User: The target is a TonB-dependent receptor from Alphaproteobacteria, possibly a single domain of it: MRASSTDPLSQFTVDVVFFSGTEQFATETYQVSATTWYMAEQQALHMSVGSAYDNSRIPDLSRTANVRAA

The starting design is an 86-residue minibinder: SLRKMSPEELRELKLAMLRLIKNIKPLPRDGKAVEAVRRLADVLREKGAAPPAVLDKAQRTVEANPNDPKVVVNAVLDIYEAARAQ

Computed backbone of the complex, before any changes:
């Protein structure tokens, strides 16, 4: 799927969920303008890079982005 | 001399650390992060499970920067890593 400058922008609420191994420990929520849900999730993941939860010292750190149902 | 924590105790410490980190977003200027780090440090101090100097430094760092989530996360990780290294 490819976004273009002519596609309408939609507003998405995206939850980025942080894990240490199997333990979900934090969620940050982002409001994102994007053309598709997939692009909204990618943008939210990018925004989460500056998060206090994005600390590589946290054991087995990982994250997922989930667009909330409308 | 310092006490080595069991694998179960280290797992419980990791979970306590994660709960503290989870709550850093609601860090109003009410001292909750300072209190939480102090309680964690006191538990480890009582157990003899981490060097007192490391615990003291972590507490001082959070006291000096109580509203900076990145400082709080790093201080908690310093404590966890010190206890795990035993």

Where do they meet?

Model: Binder helix 1 lies against target strand residues S20, E23 and F25 and reaches loop residues Y53 and I58. Binder helix 4 follows the target's stretch from G50 to P59, mostly loop. All structures and binding outcomes here are computed, not measured. Each candidate makes replacements in the template, meaning the best design so far.

User: Binder D78, in helix 4, forms a salt bridge with target R57. True or false: D78->P is predicted to outperform the template.

Model: False, it is predicted to bind far worse, with no reliable pose. Proline removes the charge and lacks the backbone NH a helix needs, so it probably distorts helix 4 too.

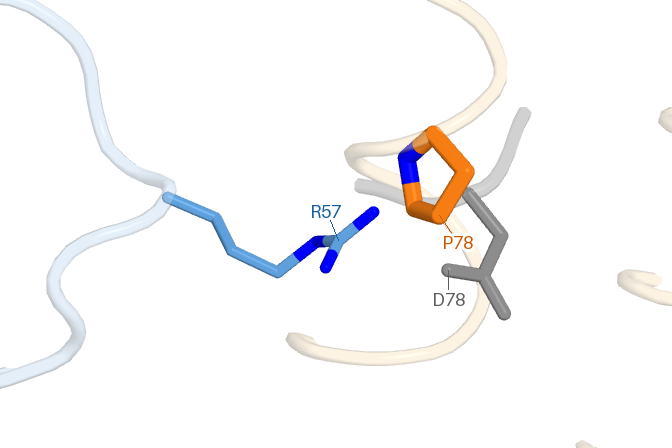
D78->P beside target R57, with the old side chain gray, the new one orange and target residues blue. In every panel, a dashed line is a polar contact in that particular model; a bond that most other predictions lack is treated as absent in the text.

User: Binder L77 rests against target R57 and I58. What does L77->W do to affinity?

Model: It sharply reduces predicted affinity, and the binder's placement becomes uncertain. Tryptophan is probably too bulky for the space leucine fills.

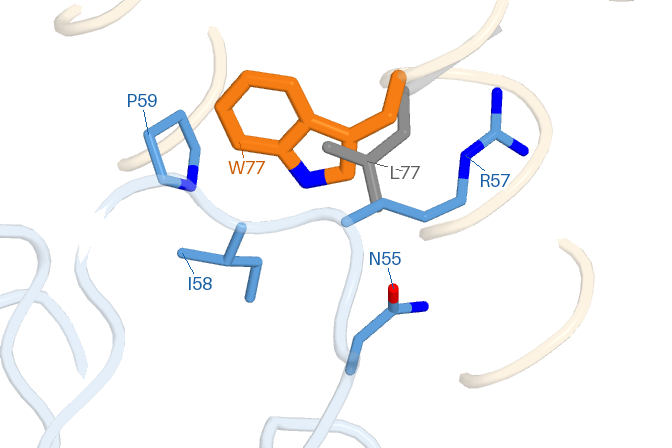
L77->W with target N55, R57, I58 and P59.

User: Binder L18, in helix 1, touches target S20, E23 and F25. Tighter or looser binding after L18->Y together with L77->E?

Model: Much looser, by prediction, with no trustworthy pose. Tyrosine may crowd the strand, or glutamate may bury a charge against target I58, but neither can be blamed alone.

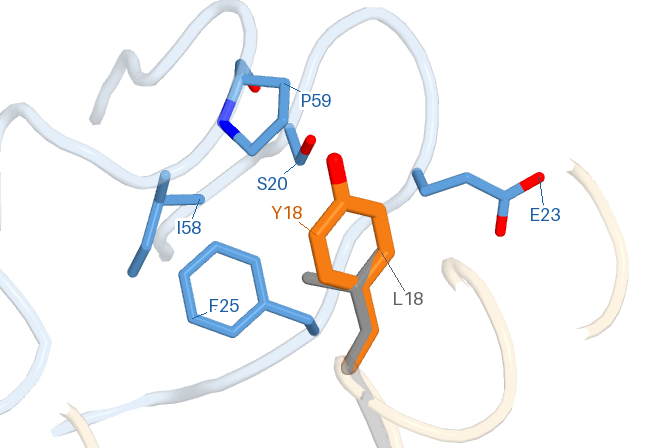
L18->Y laid onto the template's pose, with target S20, E23, F25, I58 and P59.

User: Binder K22, in helix 1, leans on target F25 and makes a backbone hydrogen bond to target Y53. Say whether K22->G raises binding.

Model: It does, by a large predicted margin, and this candidate becomes the template. G22 gives up the F25 contact but keeps the hydrogen bond. Having no side chain may let the backbone settle more comfortably against the target.

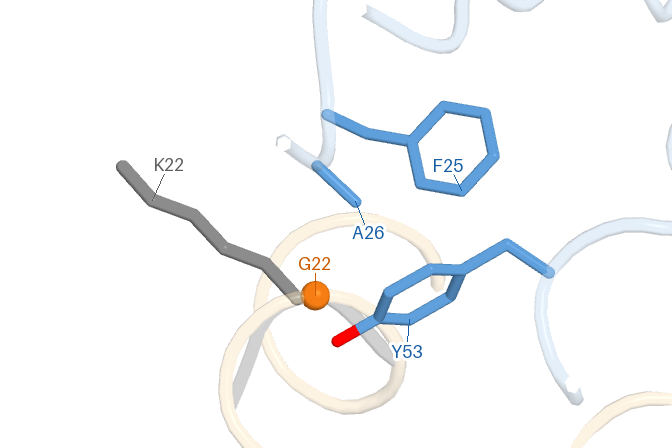
K22->G with target F25, A26 and Y53.

User: Binder N74, in helix 4, hydrogen-bonds to target N55 and R57. True or false: N74->L would beat the template.

Model: False, predicted binding is weaker. Leucine only grazes those residues, and among other shifts, binder G22 loses its bond to target Y53 while binder I21 gains one. Losing the polar contacts at position 74 plausibly unsettles the fit.

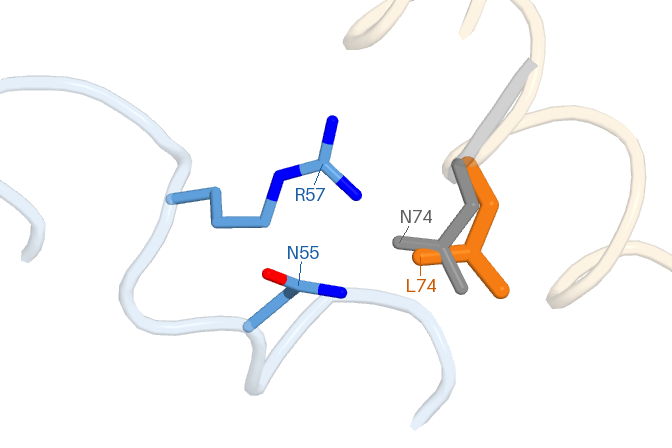
N74->L with target N55 and R57.

User: Binder G22 holds target Y53 through the backbone alone. What does G22->N do to affinity?

Model: It greatly reduces modelled affinity. Asparagine keeps that bond and touches target F25, as lysine does, while binder K25 loses a salt bridge to target E28. A side chain here seems to obstruct more than it contributes.

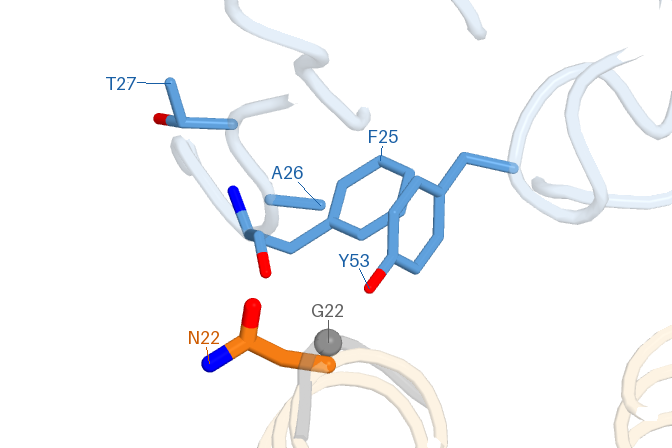
G22->N with target F25, A26, T27 and Y53.

User: Back to binder N74 and its hydrogen bonds to target N55 and R57. Tighter or looser after N74->E?

Model: Neither, really, in the prediction, so the template stays. Glutamate keeps the N55 bond and forms a salt bridge with R57. That arginine already pairs with binder D78 and E81, so another acid may add little.

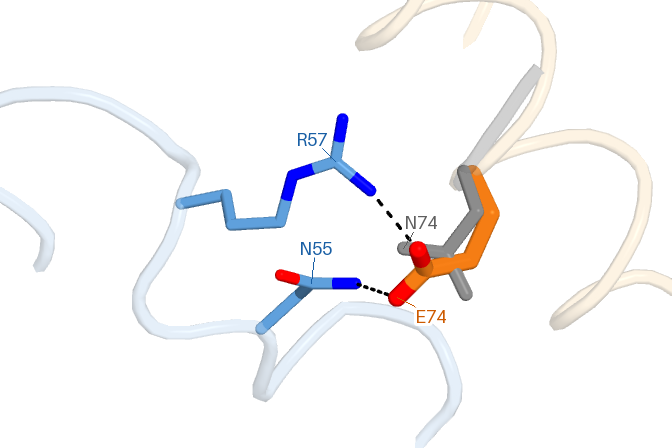
N74->E with target N55 and R57.

User: Binder L15, in helix 1, sits against target E23. Say whether L15->Y raises binding.

Model: It doesn't; predicted binding is flat, and leucine stays. Tyrosine touches the same residue, while binder I21 shifts from target Y53 to I58. The larger ring apparently finds nothing more to grip.

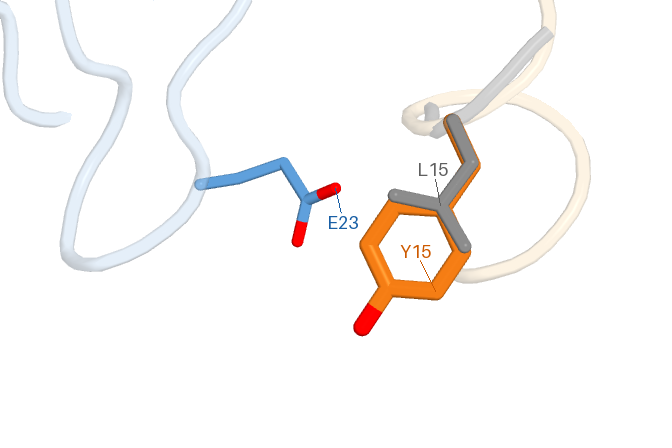
L15->Y with target E23.

User: Binder P28, late in helix 1, has no lasting contact with the target. True or false: P28->A would bind better than the template.

Model: True, as modelled, and the replacement is carried forward. Alanine makes no lasting contact either, though binder I21 gains contact with target I58 and binder K25 loses contact with target Y53. Removing proline may relax the backbone, but the contacts don't clearly explain the gain.

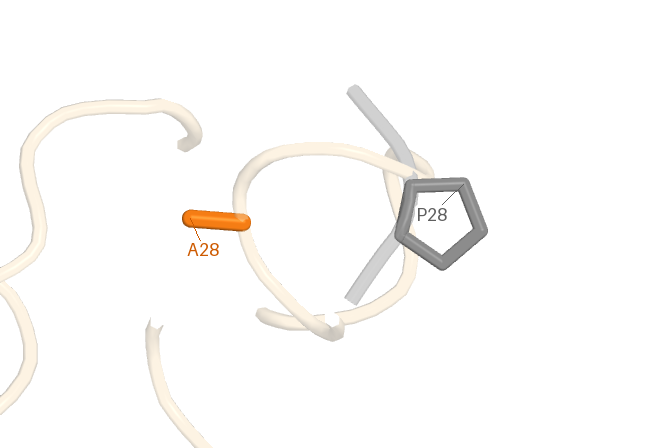
P28->A with the old binder laid onto the new pose and no target residue near enough to draw.

User: Binder N23, in helix 1, also lacks a steady partner on the target. What does N23->D do to affinity?

Model: It leaves predicted affinity about where it is, and isn't kept. Aspartate finds no partner either, so its charge probably matters little.

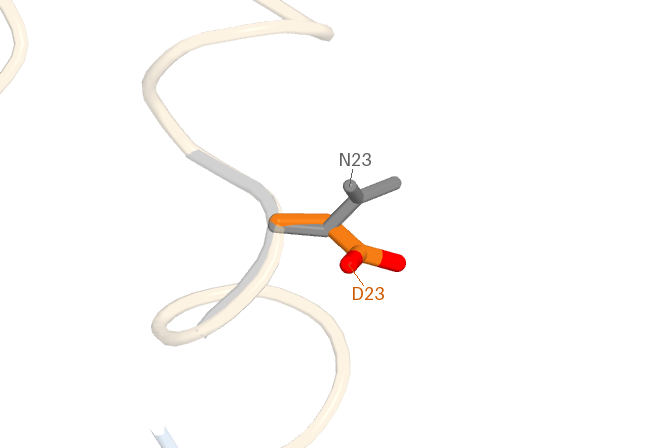
N23->D, with no target residue within drawing range.

User: Binder D30, at the end of helix 1, is likewise off the interface. Tighter or looser after D30->E?

Model: Neither, by prediction, so D30 remains. Glutamate keeps the charge and stays off the target. Binder I21 loses its contact with target I58, at no evident cost.

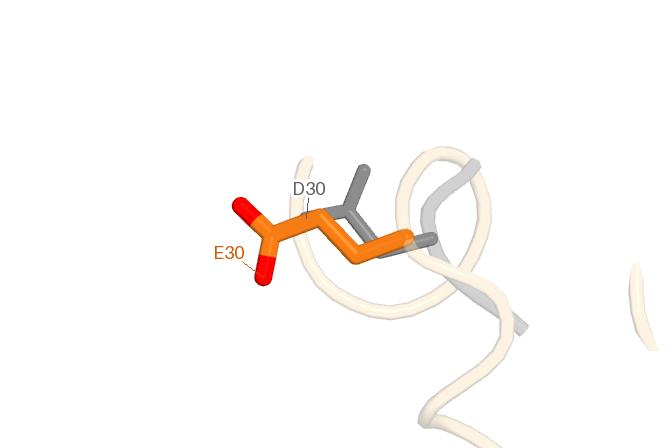
D30->E, with no target residue close enough to show.

User: Binder K25, in helix 1, forms a salt bridge with target E28, while binder V34, in helix 2, makes no stable target contact. Say whether K25->P with V34->P raises binding.

Model: It does in the prediction, and both join the template. Binder P25 rests on target Y53, while P34 stays off the interface. Binder P69 gains contact with target A52, and binder Y80 leaves target P59. Proline rings often pack well against aromatics, which could explain the gain, but neither replacement is tested alone.

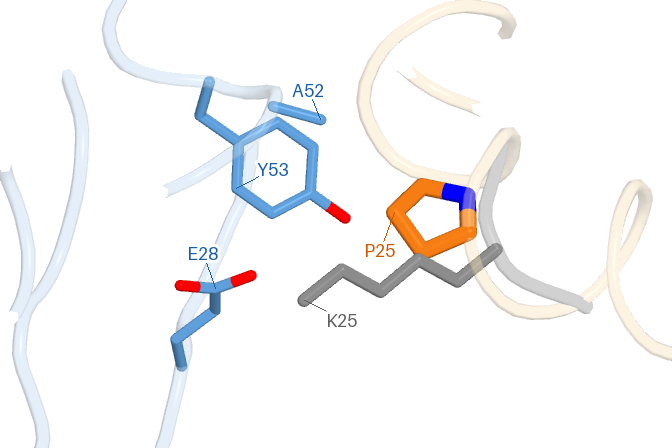
K25->P with target E28, A52 and Y53.

User: Binder N74 still bonds to target N55 and R57. True or false: N74->M would outperform this template.

Model: False, the two are predicted to tie, and asparagine stays. Methionine lies against R57 without either hydrogen bond, and binder V73 loses contact with N55. Its flexible chain may compensate through packing that branched leucine cannot manage.

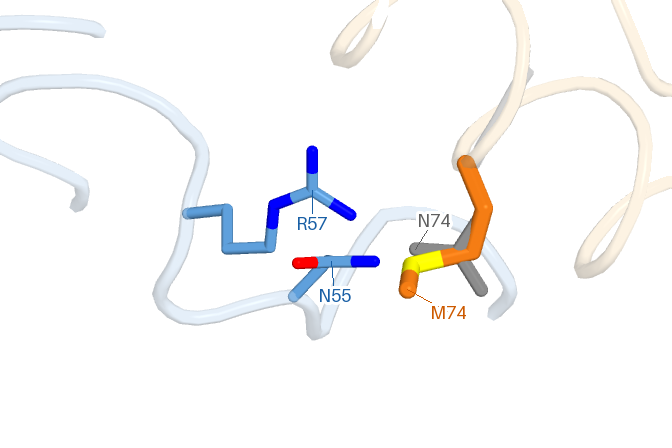
N74->M with target N55 and R57.

User: Binder K14, in helix 1, hydrogen-bonds to target S20 and touches target P59. What does K14->Q do to affinity?

Model: It leaves computed affinity about the same, so lysine stays. Glutamine only brushes both residues, suggesting those contacts contribute little.

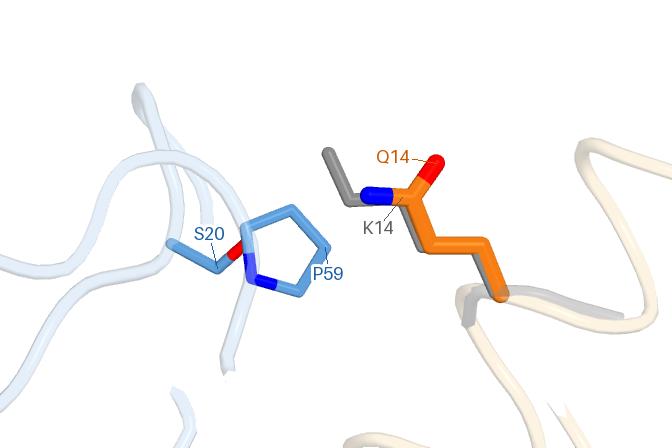
K14->Q with target S20 and P59.

User: Binder K70, in helix 4, hydrogen-bonds to the backbone of target G50 and lies on target A52. Tighter or looser after K70->R?

Model: Neither, as modelled, and the template is unchanged. Arginine keeps both contacts and adds a bond to the backbone of target S51, while binder V73 loses target N55. The gain and loss may cancel.

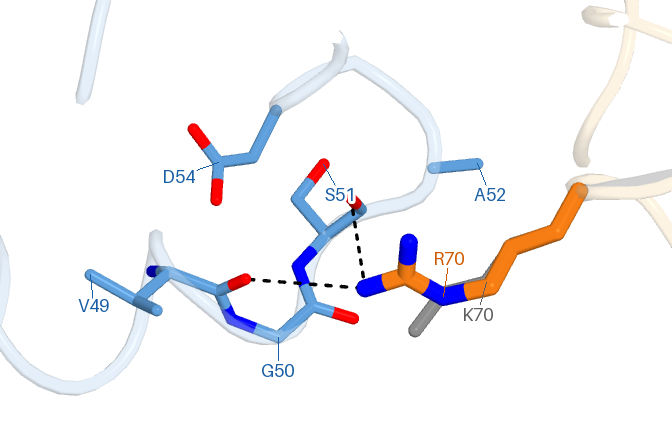
K70->R with target V49, G50, S51, A52 and D54.

User: With binder N74 bonded to target N55 and R57, say whether N74->E raises binding in the current template.

Model: It doesn't; predicted binding is flat again, and N74 remains. Glutamate makes the same N55 hydrogen bond and R57 salt bridge as before, apparently an even trade.

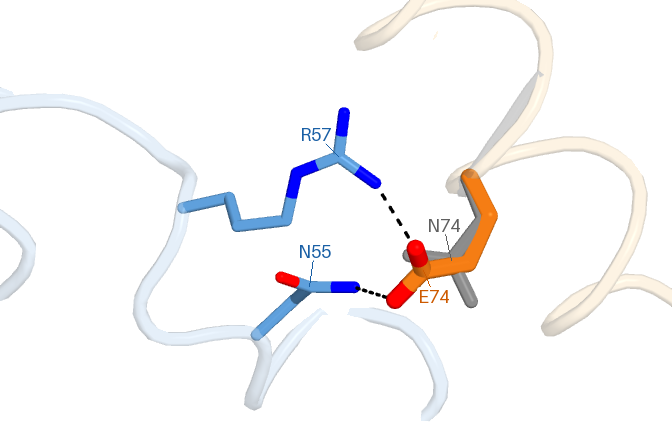
N74->E in the current template, with target N55 and R57.

User: Binder L15 touches target E23, and binder G22 has its backbone bond to target Y53. True or false: L15->Y with G22->I would beat the template.

Model: False, the pair is predicted to bind far worse. Both contacts survive, isoleucine presses on target F25 and A26, and binder L77 gains contact with target N55. Since L15->Y alone is neutral in an earlier template, crowding at position 22 is the likelier cause.

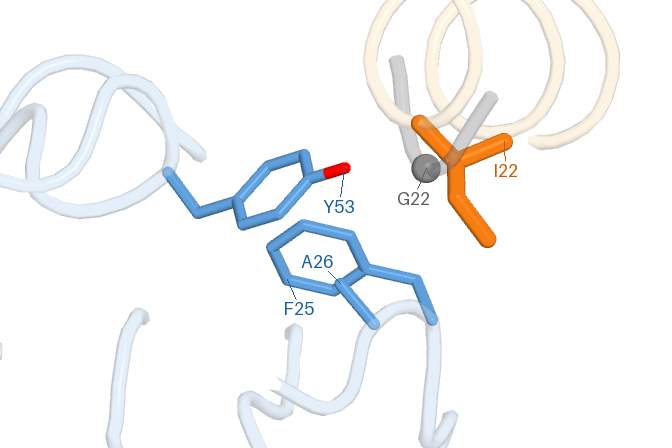
G22->I with target F25, A26 and Y53.

User: Which design comes out best overall?

Model: The one carrying K22->G, P28->A, K25->P and V34->P. It has a confidently modelled interface and is predicted to bind far better than the start.

Its sequence is: SLRKMSPEELRELKLAMLRLIGNIPPLARDGKAPEAVRRLADVLREKGAAPPAVLDKAQRTVEANPNDPKVVVNAVLDIYEAARAQ

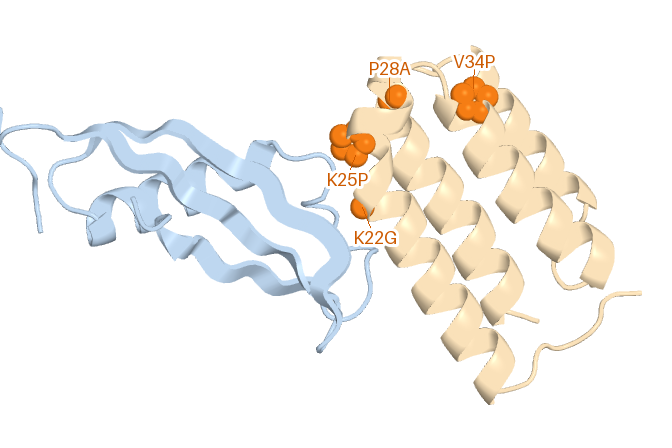
The whole final complex, with the target pale blue, the binder pale orange and side chains that differ from the start as orange spheres.

User: What does this target want from a binder?

Model: On helix 1, the predictions favor a nonpolar face, with binder L18 against target S20 and F25, and binder I21 against target F25, Y53 and I58, though neither position is varied alone. The clearest preference is glycine at binder position 22. Lysine, asparagine and isoleucine all add contact with F25 yet fare far worse. Alanine at binder position 28 and the paired prolines at 25 and 34 are favored too, although only P25 steadily touches the target.

On helix 4, they favor surrounding target R57 with a medium-sized hydrophobic residue at 77 and the acids D78 and E81. Binder position 74 accepts asparagine, glutamate or methionine, each of which engages R57. Lysine or arginine at 70 reaches the target backbone equally well, while the replacements tried at binder positions 14, 15, 23 and 30 make little difference on their own.

The predictions argue against a side chain at 22, leucine at 74, tryptophan at 77, proline at 78, and tyrosine at 18 combined with glutamate at 77.